# Replacements in a nanobody against phosphoribosylaminoimidazole carboxylase

The target is the ATPase subunit of phosphoribosylaminoimidazole carboxylase from Epsilonproteobacteria, or possibly one domain of it.

Target sequence: MKNSNLFEIEQLPQIDSEIFETLIKHKNVTVKKIISNTLKTPQTFVQEEDEFVVLLKGCAKIEINGEIKKLKAGDWLFIPANTTHTLIKTKKTAVWLAVYIY

Starting nanobody: QVQLQESGGGLVQAGGSLRLSCVASGRTDNLDLMVWFRQAPGKERKFVAAINEDKTKFAESVKGRFTISRDNAKNTVHLQMNSLKPEDTAVYYCHSIDNETWEDYWGKGTQVTVSS

The two are predicted to dock like this:
Amino acid sequence: MKNSNLFEIEQLPQIDSEIFETLIKHKNVTVKKIISNTLKTPQTFVQEEDEFVVLLKGCAKIEINGEIKKLKAGDWLFIPANTTHTLIKTKKTAVWLAVYIY
Amino acid sequence: QVQLQESGGGLVQAGGSLRLSCVASGRTDNLDLMVWFRQAPGKERKFVAAINEDKTKFAESVKGRFTISRDNAKNTVHLQMNSLKPEDTAVYYCHSIDNETWEDYWGKGTQVTVSS
Repeated sequence: MKNSNLFEIEQLPQIDSEIFETLIKHKNVTVKKIISNTLKTPQTFVQEEDEFVVLLKGCAKIEINGEIKKLKAGDWLFIPANTTHTLIKTKKTAVWLAVYIY
Repeated sequence: QVQLQESGGGLVQAGGSLRLSCVASGRTDNLDLMVWFRQAPGKERKFVAAINEDKTKFAESVKGRFTISRDNAKNTVHLQMNSLKPEDTAVYYCHSIDNETWEDYWGKGTQVTVSS
């Protein structure tokens, strides 16, 4: 059995892109690690799952319900199902842990 | 230290067009991303369109009707709004982020009213 470290980056995505890695898929819960490399172009998302997401590394700005939220490492958000949100920009490499509940 | 100024708003009938401008002044060297948001009366502000040196992006509700362009010589971004609908009625704001300081800059907004 191997332990894994969320802060370790085995493969850095290209600039302005993301990599999603599924860590756990159990019953109604999916846990993913997300690596964003210097996102310069806003990305809009909406999903059927509720999402708890925490920024582990880096800085990000995300628009939800008309508010731009400034996130630094340790900050988290709960994004209810079917809520459109826009990841506007990340500063350098950002590492996220996302928990999807459906 | 950075000022954003929108212009070009006004009253237009449904099906018409408007061209908005956002002029950036001051220390603009670290501004690349320019974003348009809009806020309808009693509603929350929403993403409309964005441009950086590489790409453009649009909210789904405006794709095919709006285009965005940049005039780097004048530090100006234009939002061309075609086939306007009453639901496009809003105050339109331009926004940018300084890449080094991470500071947000907002314009004062320009009103767009689309009548039936």

Residues are numbered sequentially along each chain, without an antibody numbering scheme. The target's site includes strand residues D16, C59–K61, E63, I68, K70 and I88–K91, and loop residues K40–P42, N65 and G66.

Every structure and outcome here is computed, and no binding has been measured. Each design modifies the parent, meaning the best nanobody so far.

## 1. E53D

What does E53D do to affinity for the target?

Prediction: It reduces it sharply. The nanobody's E53, in CDR2, has no steady target contact, yet shortening it leaves no reliably modelled complex. The contacts do not explain this.

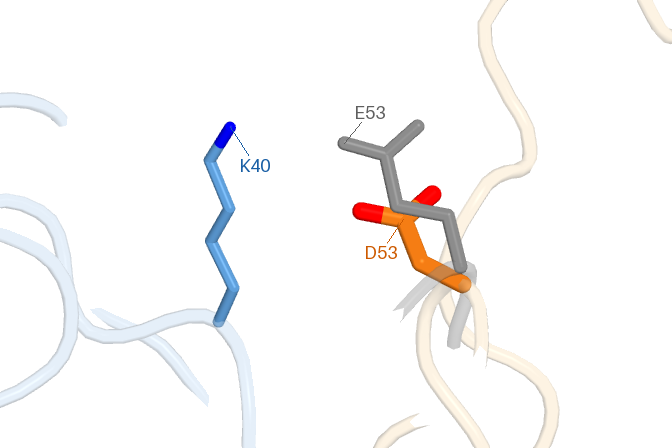
E53D is shown with target K40, with the old side chain gray, the new one orange and target residues blue. These views use one predicted model apiece and draw its polar contacts as dashes; a bond that most other predictions lack is treated as absent in the text.

## 2. L33P

How should L33P rank against the parent in binding?

Prediction: Above it, making this the new parent. In CDR1, leucine rests against target P42, while proline touches both P42 and I88. Nanobody D32 also gains a salt bridge with target K89, and D104 reaches target I68. The compact, nonpolar ring may suit this patch and steady the loop.

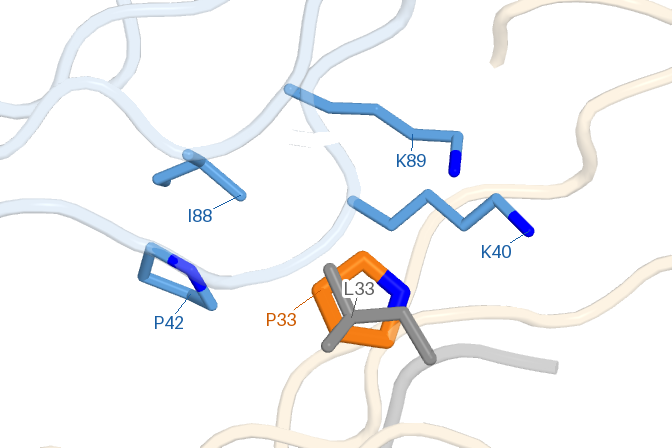
L33P is shown with target K40, P42, I88 and K89.

## 3. H95F+N99D

Should H95F+N99D be avoided?

Prediction: No, binding improves, and both CDR3 replacements carry forward. Phenylalanine keeps histidine's contact with target I68 and adds I88. Aspartate lies against target K89 as asparagine does, but its negative charge adds a salt bridge. Nanobody D104 loses target I68. This comparison cannot divide the credit between the replacements.

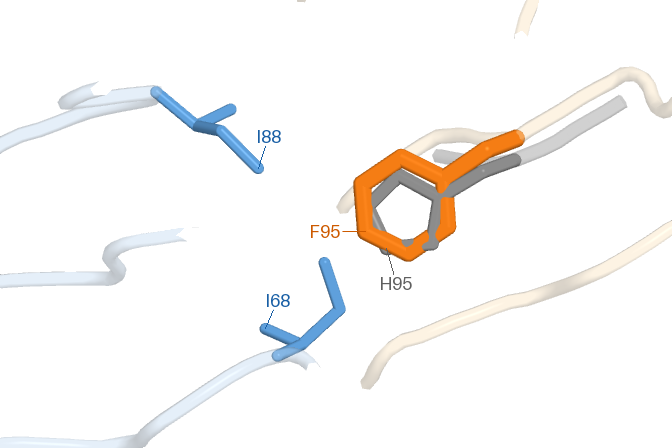
H95F is shown with target I68 and I88.

## 4. F95I

How does F95I affect affinity?

Prediction: It lowers it. The phenylalanine ring sits against target I68 and I88, which isoleucine only grazes. Nanobody I97 picks up I88, but D104 loses its packing against target K61. Isoleucine branches near the backbone and probably lacks the shape or reach needed here.

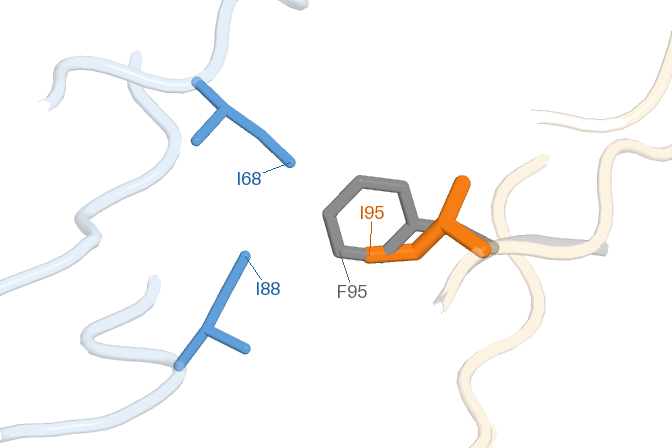
F95I is shown with target I68 and I88.

## 5. F95M

Where does F95M rank in binding?

Prediction: Level with the parent, so F95 stays. Methionine keeps target I68 but loses I88. Its long, flexible chain appears to be an adequate substitute for the ring.

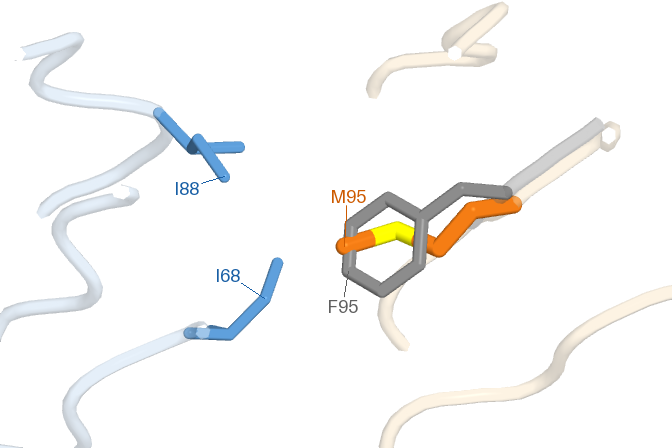
F95M is shown with target I68 and I88.

## 6. D32E+P33W

Is D32E+P33W a pair to avoid?

Prediction: Yes, binding drops steeply. In the parent's CDR1, D32 makes a backbone hydrogen bond to target K89, and P33 meets target P42 and I88. With both enlarged, no dependable complex emerges. Tryptophan may crowd the patch, but either replacement could be responsible.

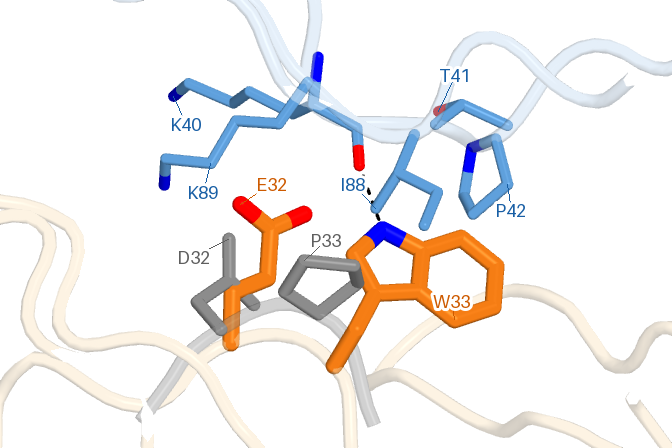
D32E+P33W is shown with target K40, T41, P42, I88 and K89.

## 7. I97V

What happens to affinity with I97V?

Prediction: Little changes, and the parent stays. Both side chains at this CDR3 position lie against target K61 and K89, although nanobody F95 loses target I88 in the variant. Lysines have hydrocarbon stems, which the smaller valine seems to cover well enough.

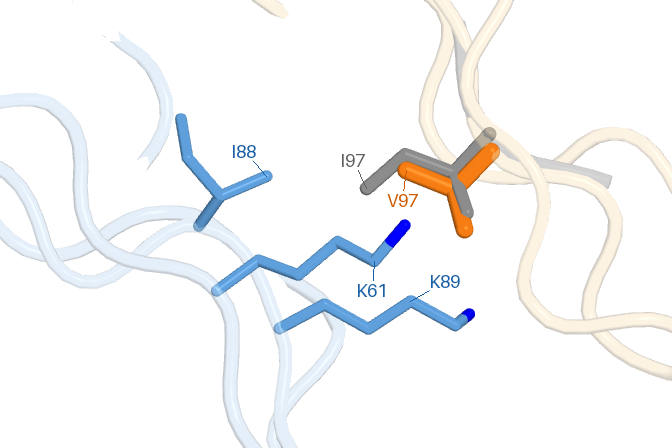
I97V is shown with target K61, I88 and K89.

## 8. F95H

How does F95H compare with the parent in binding?

Prediction: About level, so it is not adopted. Histidine holds target I68 but gives up I88, and nanobody N52 loses its hydrogen bond to the target's K40 backbone. Because this reversal retains D99 at no clear cost, N99D probably supplies much of the gain in design 3.

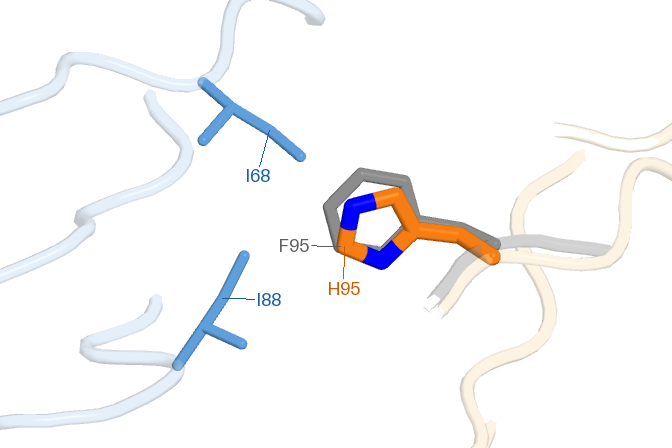
F95H is shown with target I68 and I88.

## 9. P33R

Should P33R be ruled out?

Prediction: Yes, binding falls greatly. Proline fits against target P42 and I88, whereas arginine yields no trustworthy binding arrangement. A long, positive side chain is plausibly a poor match for a nonpolar patch flanked by target K40 and K89.

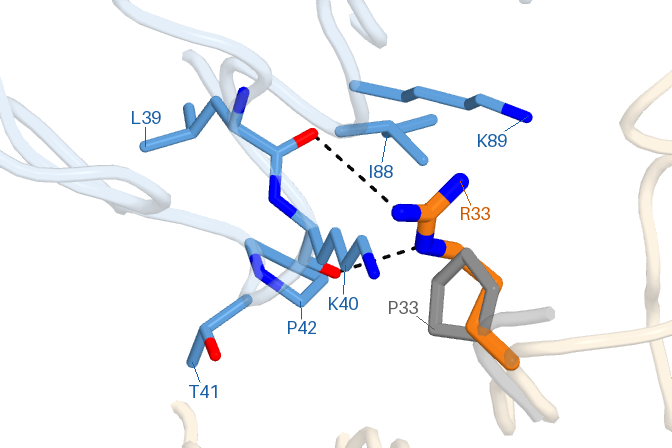
P33R is shown with target L39, K40, T41, P42, I88 and K89.

## 10. P33L

What does P33L do to affinity?

Prediction: It leaves it about the same, and P33 stays. Leucine keeps target P42 but loses I88. Nanobody K57 gains target T41, while D32's hydrogen bond and D99's packing with target K89 disappear, as does N52's packing against target K40. Proline's advantage in design 2 may therefore depend on the surrounding sequence.

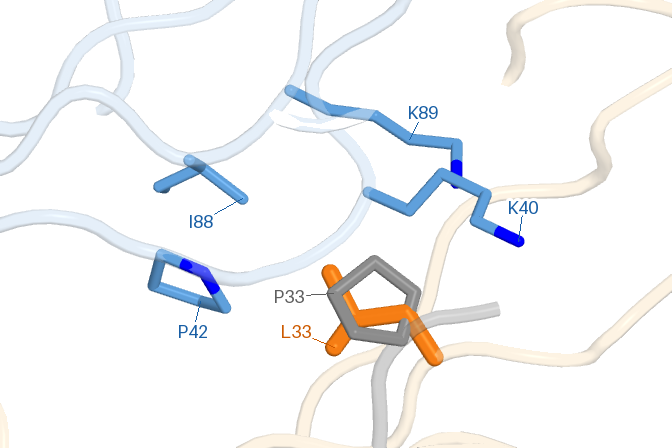
P33L is shown with target K40, P42, I88 and K89.

## 11. N52P

How should N52P rank in binding?

Prediction: Alongside the parent, which is retained. In CDR2, N52 hydrogen-bonds to target T41 and the K40 backbone, while proline simply rests against both residues. Nanobody E53 and K57 gain contacts with that loop, but P33 loses target I88 and R45 loses its backbone bond to target G66. New packing may offset the missing bonds.

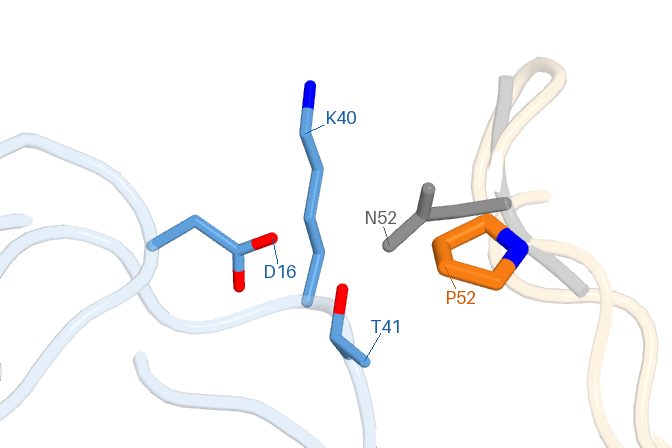
N52P is shown with target D16, K40 and T41.

## 12. N52H+F95V

Should N52H+F95V be avoided?

Prediction: Yes, binding weakens. Histidine touches target K40 without asparagine's hydrogen bonds, while valine loses target I88 and scarcely reaches I68. Nanobody I97 gains contacts with target I88 and K89, and D99 gains a salt bridge with K40, but D99 and D104 lose packing against K89 and K61 respectively. Valine's shortfall resembles isoleucine's in design 4, though neither replacement is isolated.

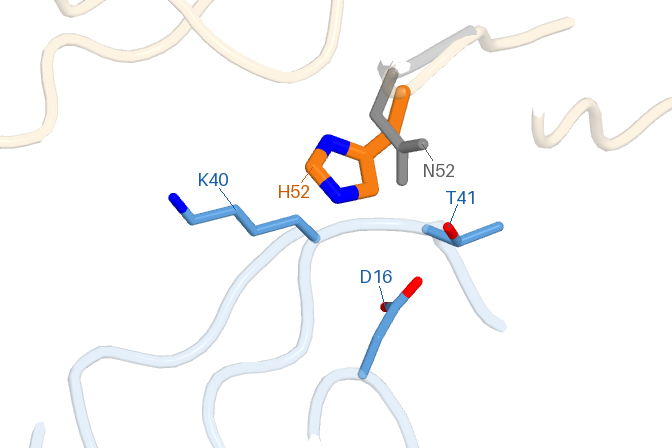
N52H is shown with target D16, K40 and T41.

## 13. E103D

How does affinity respond to E103D?

Prediction: It hardly moves, so E103 stays. Either acid at this CDR3 position only brushes target K61, suggesting that length matters little here. Nanobody P33 loses target P42 without an evident penalty.

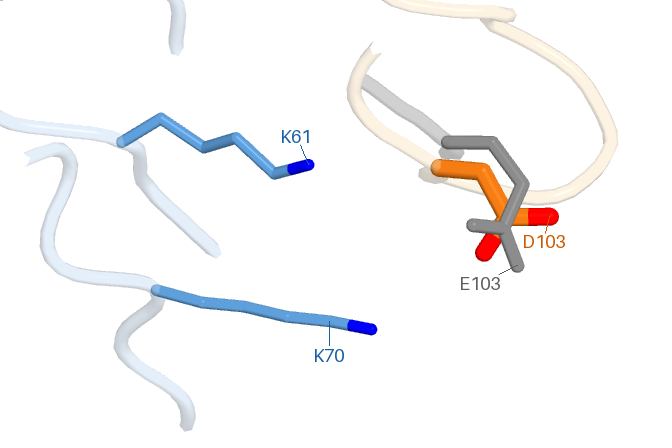
E103D is shown with target K61 and K70.

## 14. D32F

Where does D32F rank in binding?

Prediction: Above the parent, which it replaces. Phenylalanine preserves the backbone hydrogen bond from CDR1 to target K89 and adds packing against K40 and K89. The ring probably benefits from lying along the lysine stems, enough to outweigh nanobody N52's lost hydrogen bond to the K40 backbone.

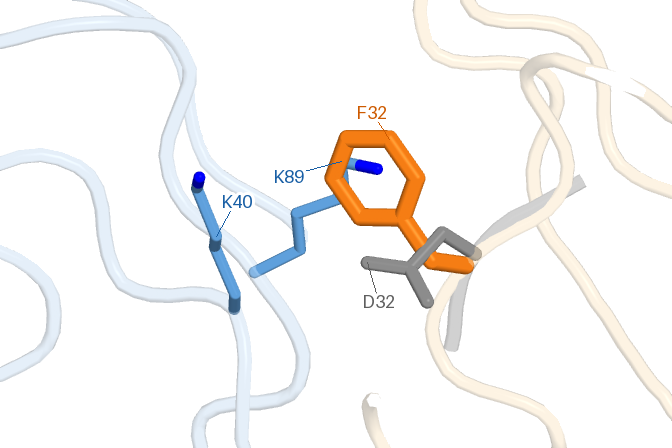
D32F is shown with target K40 and K89.

## 15. P33S

Is P33S one to avoid?

Prediction: Yes, binding declines sharply. Serine trades proline's contacts with target P42 and I88 for a hydrogen bond to the K40 backbone. Neighbouring nanobody F32 also loses its hold on target K40 and K89. A small polar residue apparently supports this part of CDR1 less well than proline or leucine.

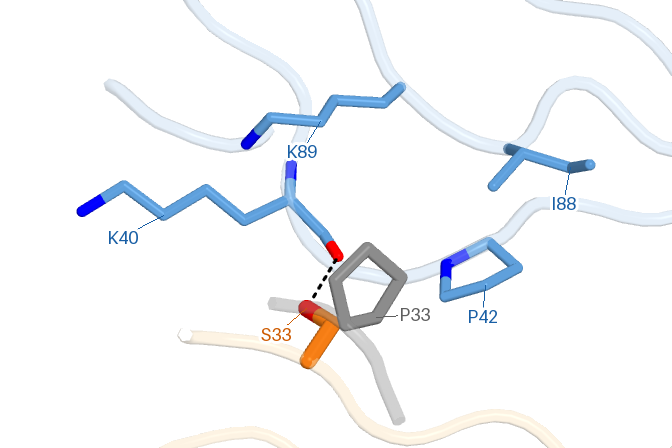
P33S is shown with target K40, P42, I88 and K89.

## 16. K55R

What does K55R do to affinity?

Prediction: It has little effect, and K55 stays. In CDR2, both residues form a salt bridge with target D16 and touch T41. Arginine adds packing against D16, and nanobody D99 gains a backbone hydrogen bond to target K91. Either positive side chain seems sufficient.

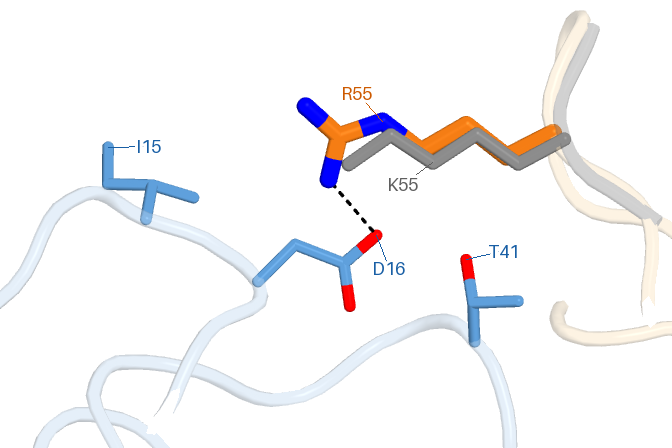
K55R is shown with target I15, D16 and T41.

## 17. D99L

How does D99L rank against the parent in binding?

Prediction: Far below it. The nanobody's D99 packs against target K89 and forms a salt bridge with it. Leucine cannot pair with that charge, and no convincing complex results. Since asparagine serves in earlier designs, this position seems to need polarity, with negative charge preferred.

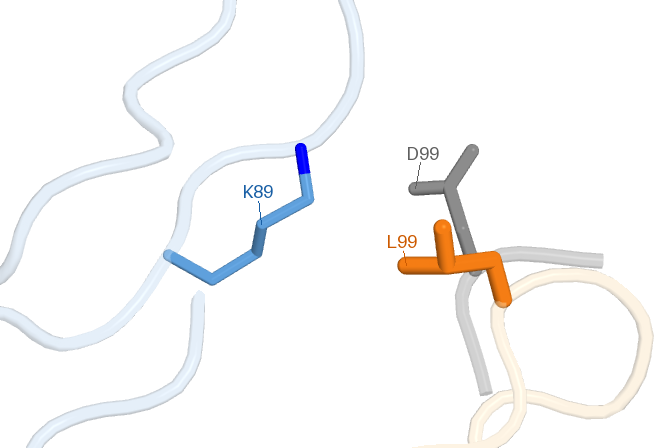
D99L is shown with target K89.

## What the predictions favor

The best design is design 14, which carries D32F+L33P+H95F+N99D and is predicted to bind far better than the starting nanobody, with a confidently modelled interface.

Final nanobody: QVQLQESGGGLVQAGGSLRLSCVASGRTDNLFPMVWFRQAPGKERKFVAAINEDKTKFAESVKGRFTISRDNAKNTVHLQMNSLKPEDTAVYYCFSIDDETWEDYWGKGTQVTVSS

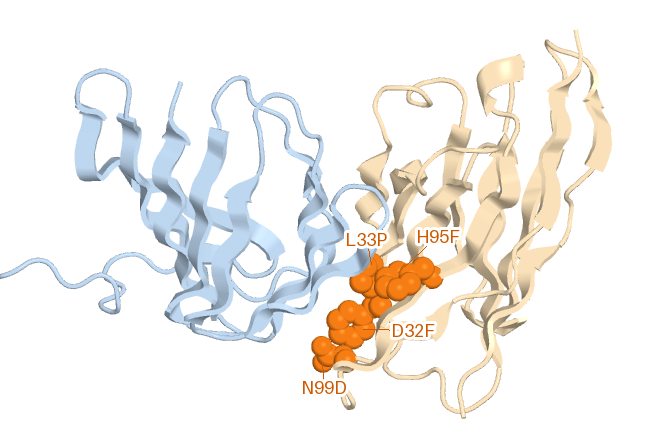
The final complex shows the target in pale blue and the nanobody in pale orange, with side chains that differ from the start as orange spheres.

The predictions favor nonpolar cover for the target's hydrophobic patches and lysine stems, together with well-placed opposite charges. In CDR1, that means phenylalanine at 32 against target K40 and K89, and proline at 33 against P42 and I88, with leucine a possible alternative. In CDR3, position 95 suits phenylalanine, methionine or histidine against target I68, position 97 accepts isoleucine or valine, and position 99 favors aspartate beside K89. In CDR2, position 55 accepts lysine or arginine opposite target D16, and position 52 tolerates proline.

Nanobody W102 lies across target C59–K61 and K89–K91, D104 pairs with K61, and framework F37, E44, F47 and W106 add packing. These contacts appear in both the starting and final models, but their importance is untested.

The predictions argue against arginine or serine at nanobody position 33, isoleucine at 95, leucine at 99 and aspartate at 53. They also disfavor D32E+P33W and N52H+F95V as pairs.